# An antibody Fv against ribonuclease P protein subunit p14-like

Our target is ribonuclease P protein subunit p14-like, from Hydra vulgaris.

Target sequence: MGKKKNVDNSITLLVHLELEDATQLTQFEYECAILSALESLHGQIGSAINFDIESYDQSFAKLTLNKSDMIKFWSALSLYGYYEGKRCAFRVAYDCQKINH

Starting Fv: VH: EVQLQESGPSLVKPSQTLSLTCSVTGDSITSSFWSWIRKFPGNKLEYMGYILSSGLPIYHPSLKSRISITRDTSKNQYYLQLNSVTTEDTATYYCASPLEGVWGAGTTVTVSS VL: DIVLTQSPATLSVTPGDSVSLSCRASQSRGNELHWYQQKSHESPRLLIKYASERVSGIPSRFSGSGSGTDFTLSINSVETEDFGMYFCQQPDVRLHTFGGGTKLEIK

Every structure and outcome we discuss is computed, not measured.

## CDR-H2 and CDR-L3

We first assess H:Y50F, and the binder is predicted to perform like the starting design, which remains our template, the best design so far. H: and L: mark the binder's heavy and light chains, unprefixed residues are the target's, and each chain is numbered sequentially. This mutation removes a hydroxyl from CDR-H2 and keeps the ring. Neither version docks convincingly, so we have no contacts to interpret.

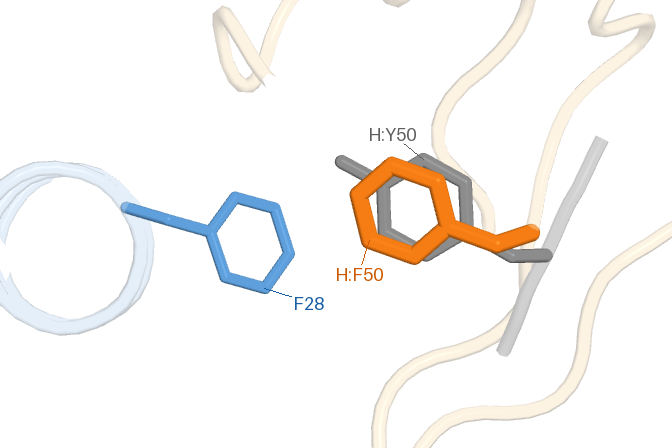
Here is H:Y50F near the target's Phe28, with the old side chain gray, the new one orange and the target's residues blue. Here and below, any dashes link polar atoms that lie close in one sampled model; the text goes by what most predictions agree on, which may be fewer bonds.

For H:Y50F + H:S54W + L:H96F, the predicted change in binding is a decrease. Polar groups in CDR-H2 and CDR-L3 give way to more hydrophobic, aromatic surface. The pose stays uncertain, and we cannot single out a culprit.

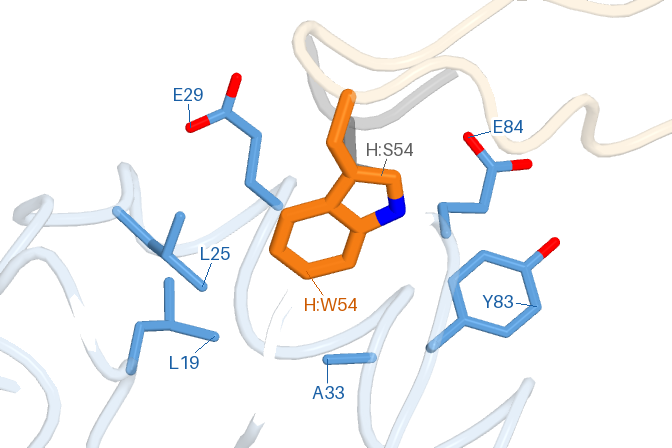
H:S54W appears with the target's Leu25, Glu29, Tyr83 and Glu84, the old binder laid onto the new pose.

Should we adopt H:L52W, we expect the target to be held more weakly. A broad indole may be too bulky for this CDR-H2 position, but without a reliable pose that is a guess.

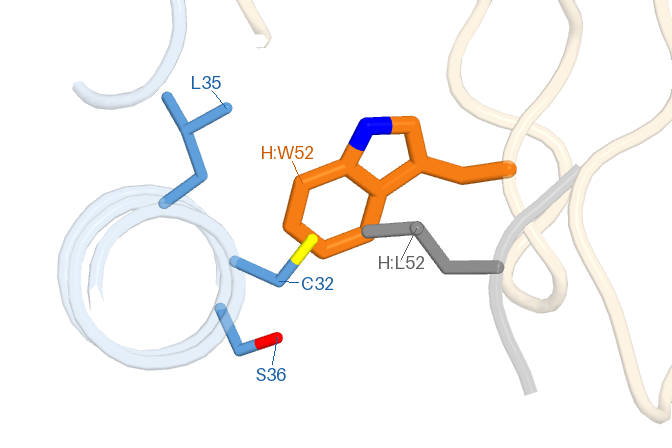
We see H:L52W with the target's Cys32, Leu35 and Ser36.

Next we assess H:S54P + H:L56I + H:I58A, and the binder is predicted to underperform the template. Within CDR-H2, proline restricts the backbone, isoleucine moves a branch point and alanine removes bulk. There are still no dependable contacts to explain the loss.

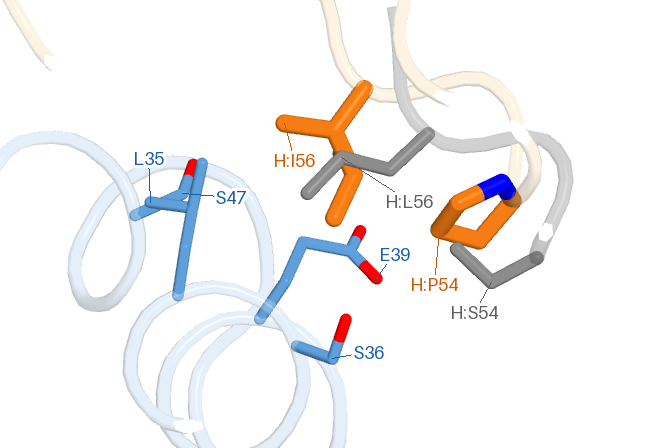
H:L56I and H:S54P are drawn with the target's Leu35, Ser36, Glu39 and Ser47.

For H:L52Y, computed binding goes down. Docking remains unresolved, but both large aromatics have now fared worse than leucine, which suggests that rings suit this position poorly.

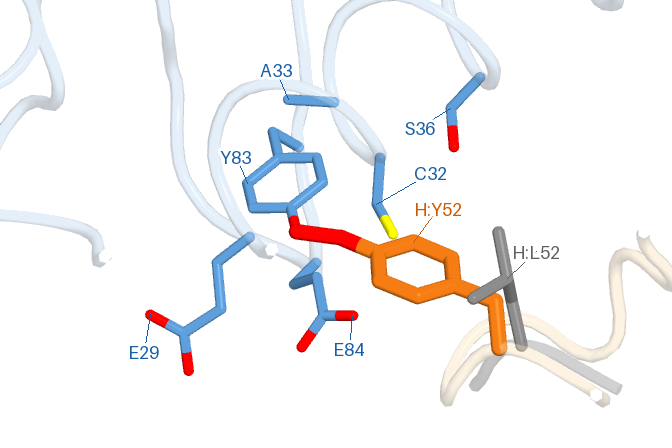
H:L52Y is shown with target residues including Cys32, Ser36, Tyr83 and Glu84.

If we take L:R94I, the predicted hold on the target weakens. CDR-L3 trades a long, charged hydrogen-bond donor for a branched hydrocarbon. With neither version securely placed, we cannot say why that hurts.

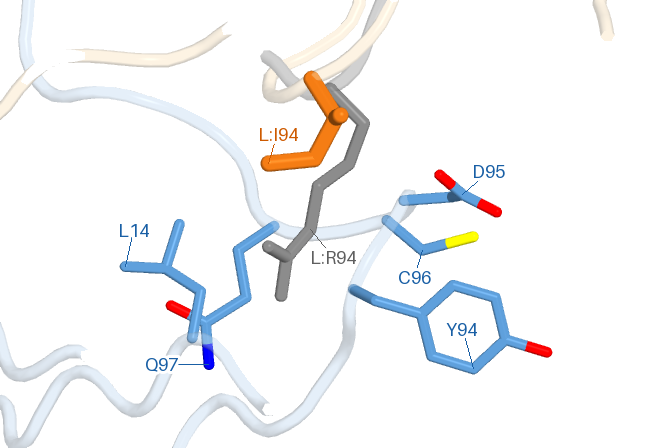
L:R94I appears with the target's Leu14 and Tyr94 through Gln97, the old binder laid onto the new pose.

## CDR-H1, CDR-H3 and their neighbouring loops

We assess H:F33N + H:L52I + L:P91L, and the binder is predicted to outperform the template. We now have a pose we can read. In CDR-H2, H:Ile52 rests against Cys32 and Leu35 on a target helix, an aliphatic side chain meeting nonpolar partners. L:Leu91 in CDR-L3 lies against Phe28, while H:Asn33 in CDR-H1 only grazes Phe28 and Cys32.

Removing the binder's phenylalanine may make room for the target's, but the mutations arrive together and none can claim the credit. All three go into the new template.

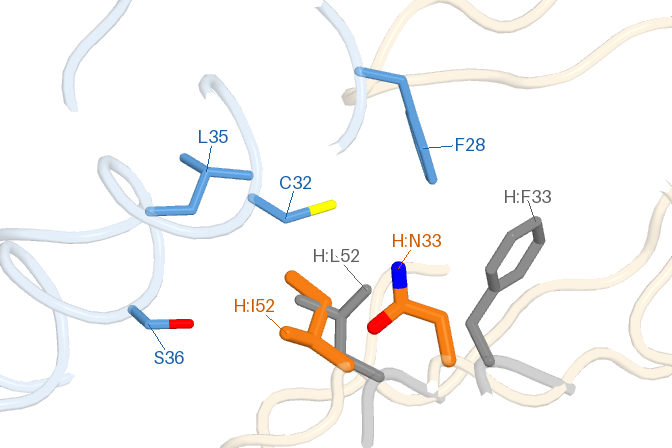
H:L52I and H:F33N are shown with the target's Phe28, Cys32, Leu35 and Ser36.

For H:P98I, the predicted change in binding is a large increase. The proline in CDR-H3 has no consistent contact with the target, whereas isoleucine reaches Phe28. Covering more of that ring with hydrocarbon plausibly explains the gain, and freeing the backbone from proline may contribute. Elsewhere, L:Val93 loses touch with Cys32. We carry this mutation forward.

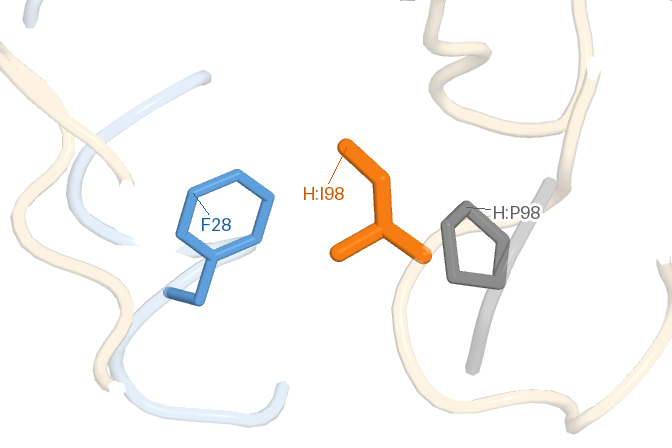
We see H:P98I beside the target's Phe28.

Should we adopt H:S54T, we expect the target to be held about equally tightly. Serine in CDR-H2 hydrogen-bonds to Ser36. Threonine keeps that bond and adds packing against Ser36 and Tyr83, to no clear benefit. Perhaps the shared hydroxyl is what counts here. The template keeps serine.

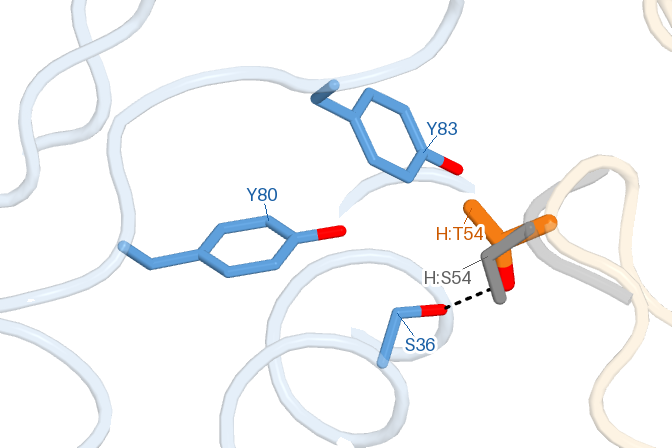
H:S54T is drawn with the target's Ser36, Tyr80 and Tyr83.

## CDR-L3 and the target's helices

We assess L:V93A, and the binder is predicted to fall far below the template. Valine spans Phe28, Glu31 and Leu35. Alanine keeps the first two and gains a backbone hydrogen bond with Glu31, but no longer reaches Leu35.

The effects spread: H:Ile52 also leaves Leu35, L:Arg94 loses its bond to the Ser47 backbone, and L:Asp92 comes close to Glu31, negative charge against negative charge. H:Leu99 picks up Phe28 and Glu29, without making up the difference. Valine's bulk seems to help seat the whole binder.

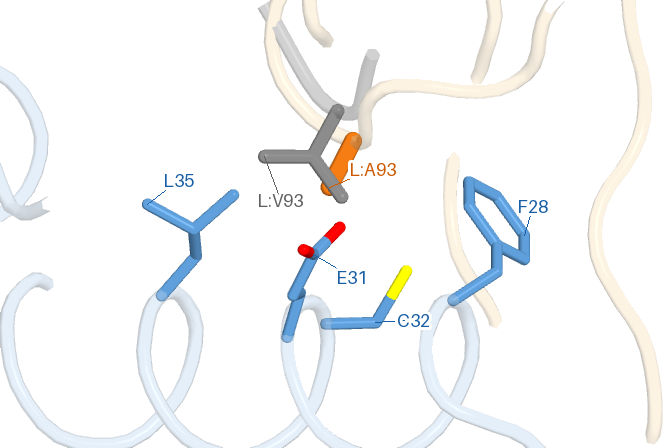
L:V93A appears with the target's Phe28, Glu31, Cys32 and Leu35.

For L:R94S, computed binding drops sharply. Arginine donates hydrogen bonds to the backbone of Ser47 and Ile49, while serine finds no lasting partner, probably because it is too short. H:Ser54 gains packing against Ser36, but H:Ile52 again loses Leu35.

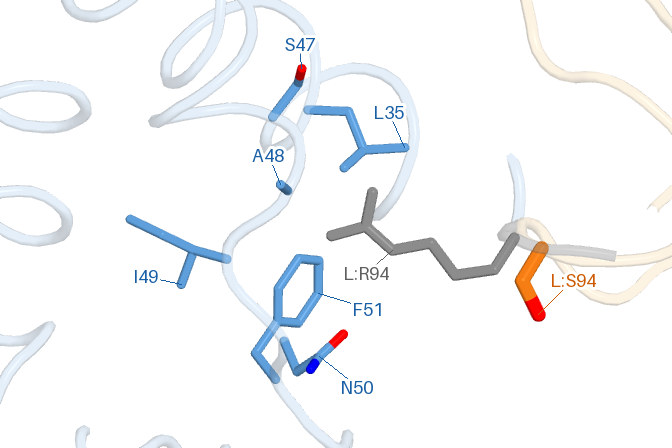
L:R94S is shown with the target's Leu35 and Ser47 through Phe51.

If we take L:R94L, we expect the target to be held far more weakly. Leucine's side chain cannot make those hydrogen bonds, and the binder no longer docks reliably. Taken with serine and the earlier isoleucine, this suggests that the position needs both reach and donor groups.

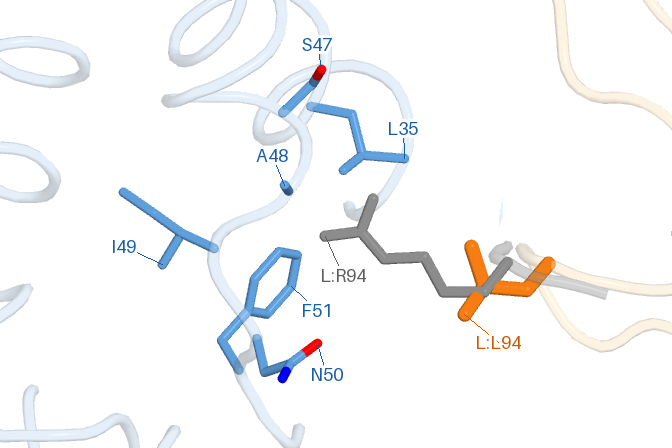
L:R94L is drawn with the target's Leu35 and Ser47 through Phe51.

In the next step we assess H:N33Y + H:I98G + L:V93A, and the binder is predicted to underperform the template by a wide margin. Tyrosine presses against Phe28 where asparagine only brushes it, but glycine gives up isoleucine's contact with that ring. Alanine again loses Leu35 and gains the backbone bond with Glu31.

On the light chain, L:Arg29 forms a salt bridge with Glu31, and L:Glu32 meets Gln27 and bonds to its backbone. Meanwhile H:Ile52 leaves Leu35, H:Ser53 leaves Glu84, and H:Ser54 loses its bond to Ser36. The binder may be tilting away from CDR-H2. We have seen that L:V93A alone is costly, but we cannot separate the effects of the other two.

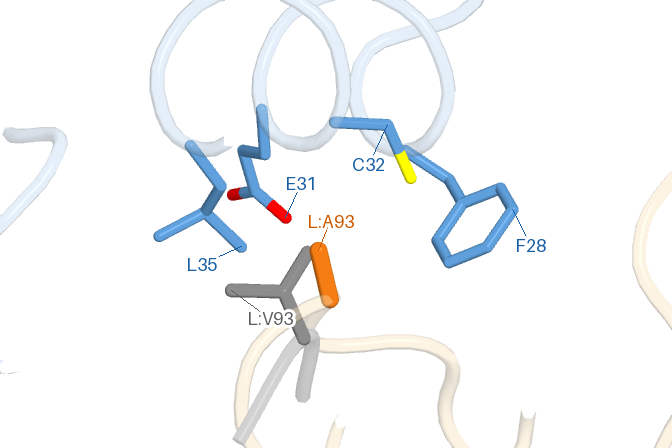
From this combination, L:V93A is shown with the target's Phe28, Glu31, Cys32 and Leu35.

For L:L91W, the predicted change in binding is a large decrease. Leucine sits against Phe28, yet the larger tryptophan hardly reaches it. H:Leu99 gains Phe28 and Glu29, while H:Ile52 loses Leu35. The rigid indole probably fits poorly in leucine's space and shifts the binder.

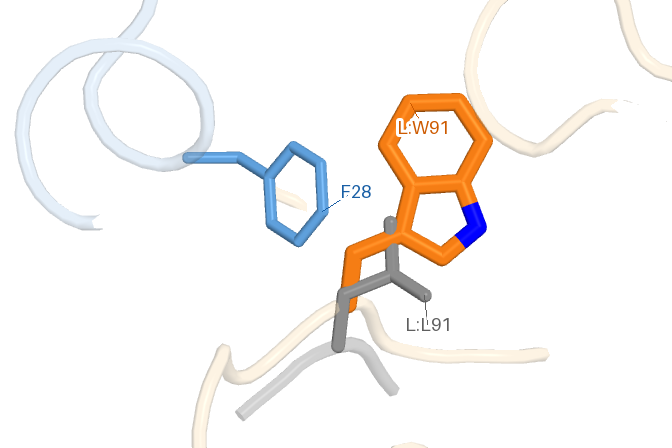
We see L:L91W with the target's Phe28.

Should we adopt L:H96L, we expect the target to be held more tightly. Histidine and leucine both lie against Phe28, but leucine is wholly nonpolar and may fit the ring better. H:Leu99 also gains Phe28 and Glu29, although we have seen that in losing steps too, so it does not by itself ensure a gain. This mutation joins the template.

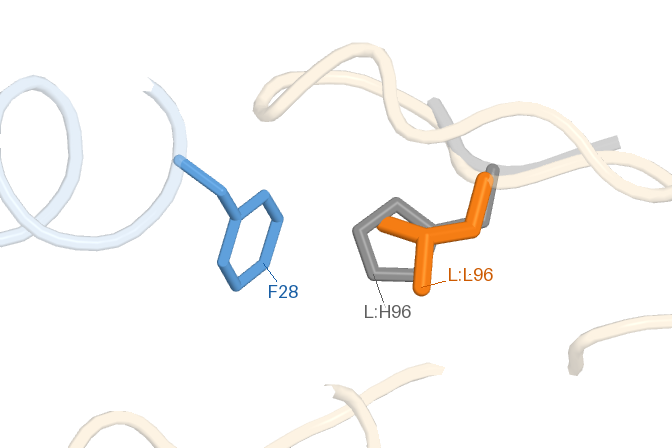
L:H96L appears beside the target's Phe28.

## The whole interface

Our best design carries H:F33N + H:L52I + H:P98I + L:P91L + L:H96L. It is predicted to bind far better than the start, and its interface is modelled with confidence.

Final Fv: VH: EVQLQESGPSLVKPSQTLSLTCSVTGDSITSSNWSWIRKFPGNKLEYMGYIISSGLPIYHPSLKSRISITRDTSKNQYYLQLNSVTTEDTATYYCASILEGVWGAGTTVTVSS VL: DIVLTQSPATLSVTPGDSVSLSCRASQSRGNELHWYQQKSHESPRLLIKYASERVSGIPSRFSGSGSGTDFTLSINSVETEDFGMYFCQQLDVRLLTFGGGTKLEIK

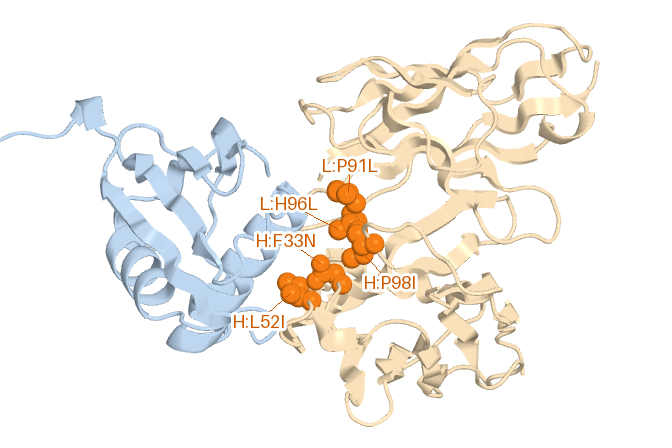
The whole final complex shows the target in pale blue and the binder in pale orange, with side chains that differ from the start as orange spheres.

So what does this target want? The predictions favor surrounding Phe28 with medium-sized aliphatic side chains. H:Ile98, L:Leu96 and L:Val93 each have support from a single mutation, and H:Leu99, H:Tyr50 and H:Asn33 also line the ring. Along the helix, H:Ile52 and L:Val93 cover Cys32 and Leu35, while H:Leu56 meets Leu35 and Glu39.

Small hydroxyl side chains serve the polar partners, with H:Ser53 bonding to Glu84 and H:Ser54 to Ser36. The predictions also favor keeping L:Leu91 and L:Arg94. Neither is among the final model's steady contacts, but replacing either in the docked template is very costly.

They disfavor large aromatics at H:52 and L:91, shrinking L:Val93, and shorter or nonpolar replacements for L:Arg94. Above all, watch Leu35: in every large predicted loss that leaves a readable pose, H:Ile52 has let go of it, whatever contacts appear elsewhere.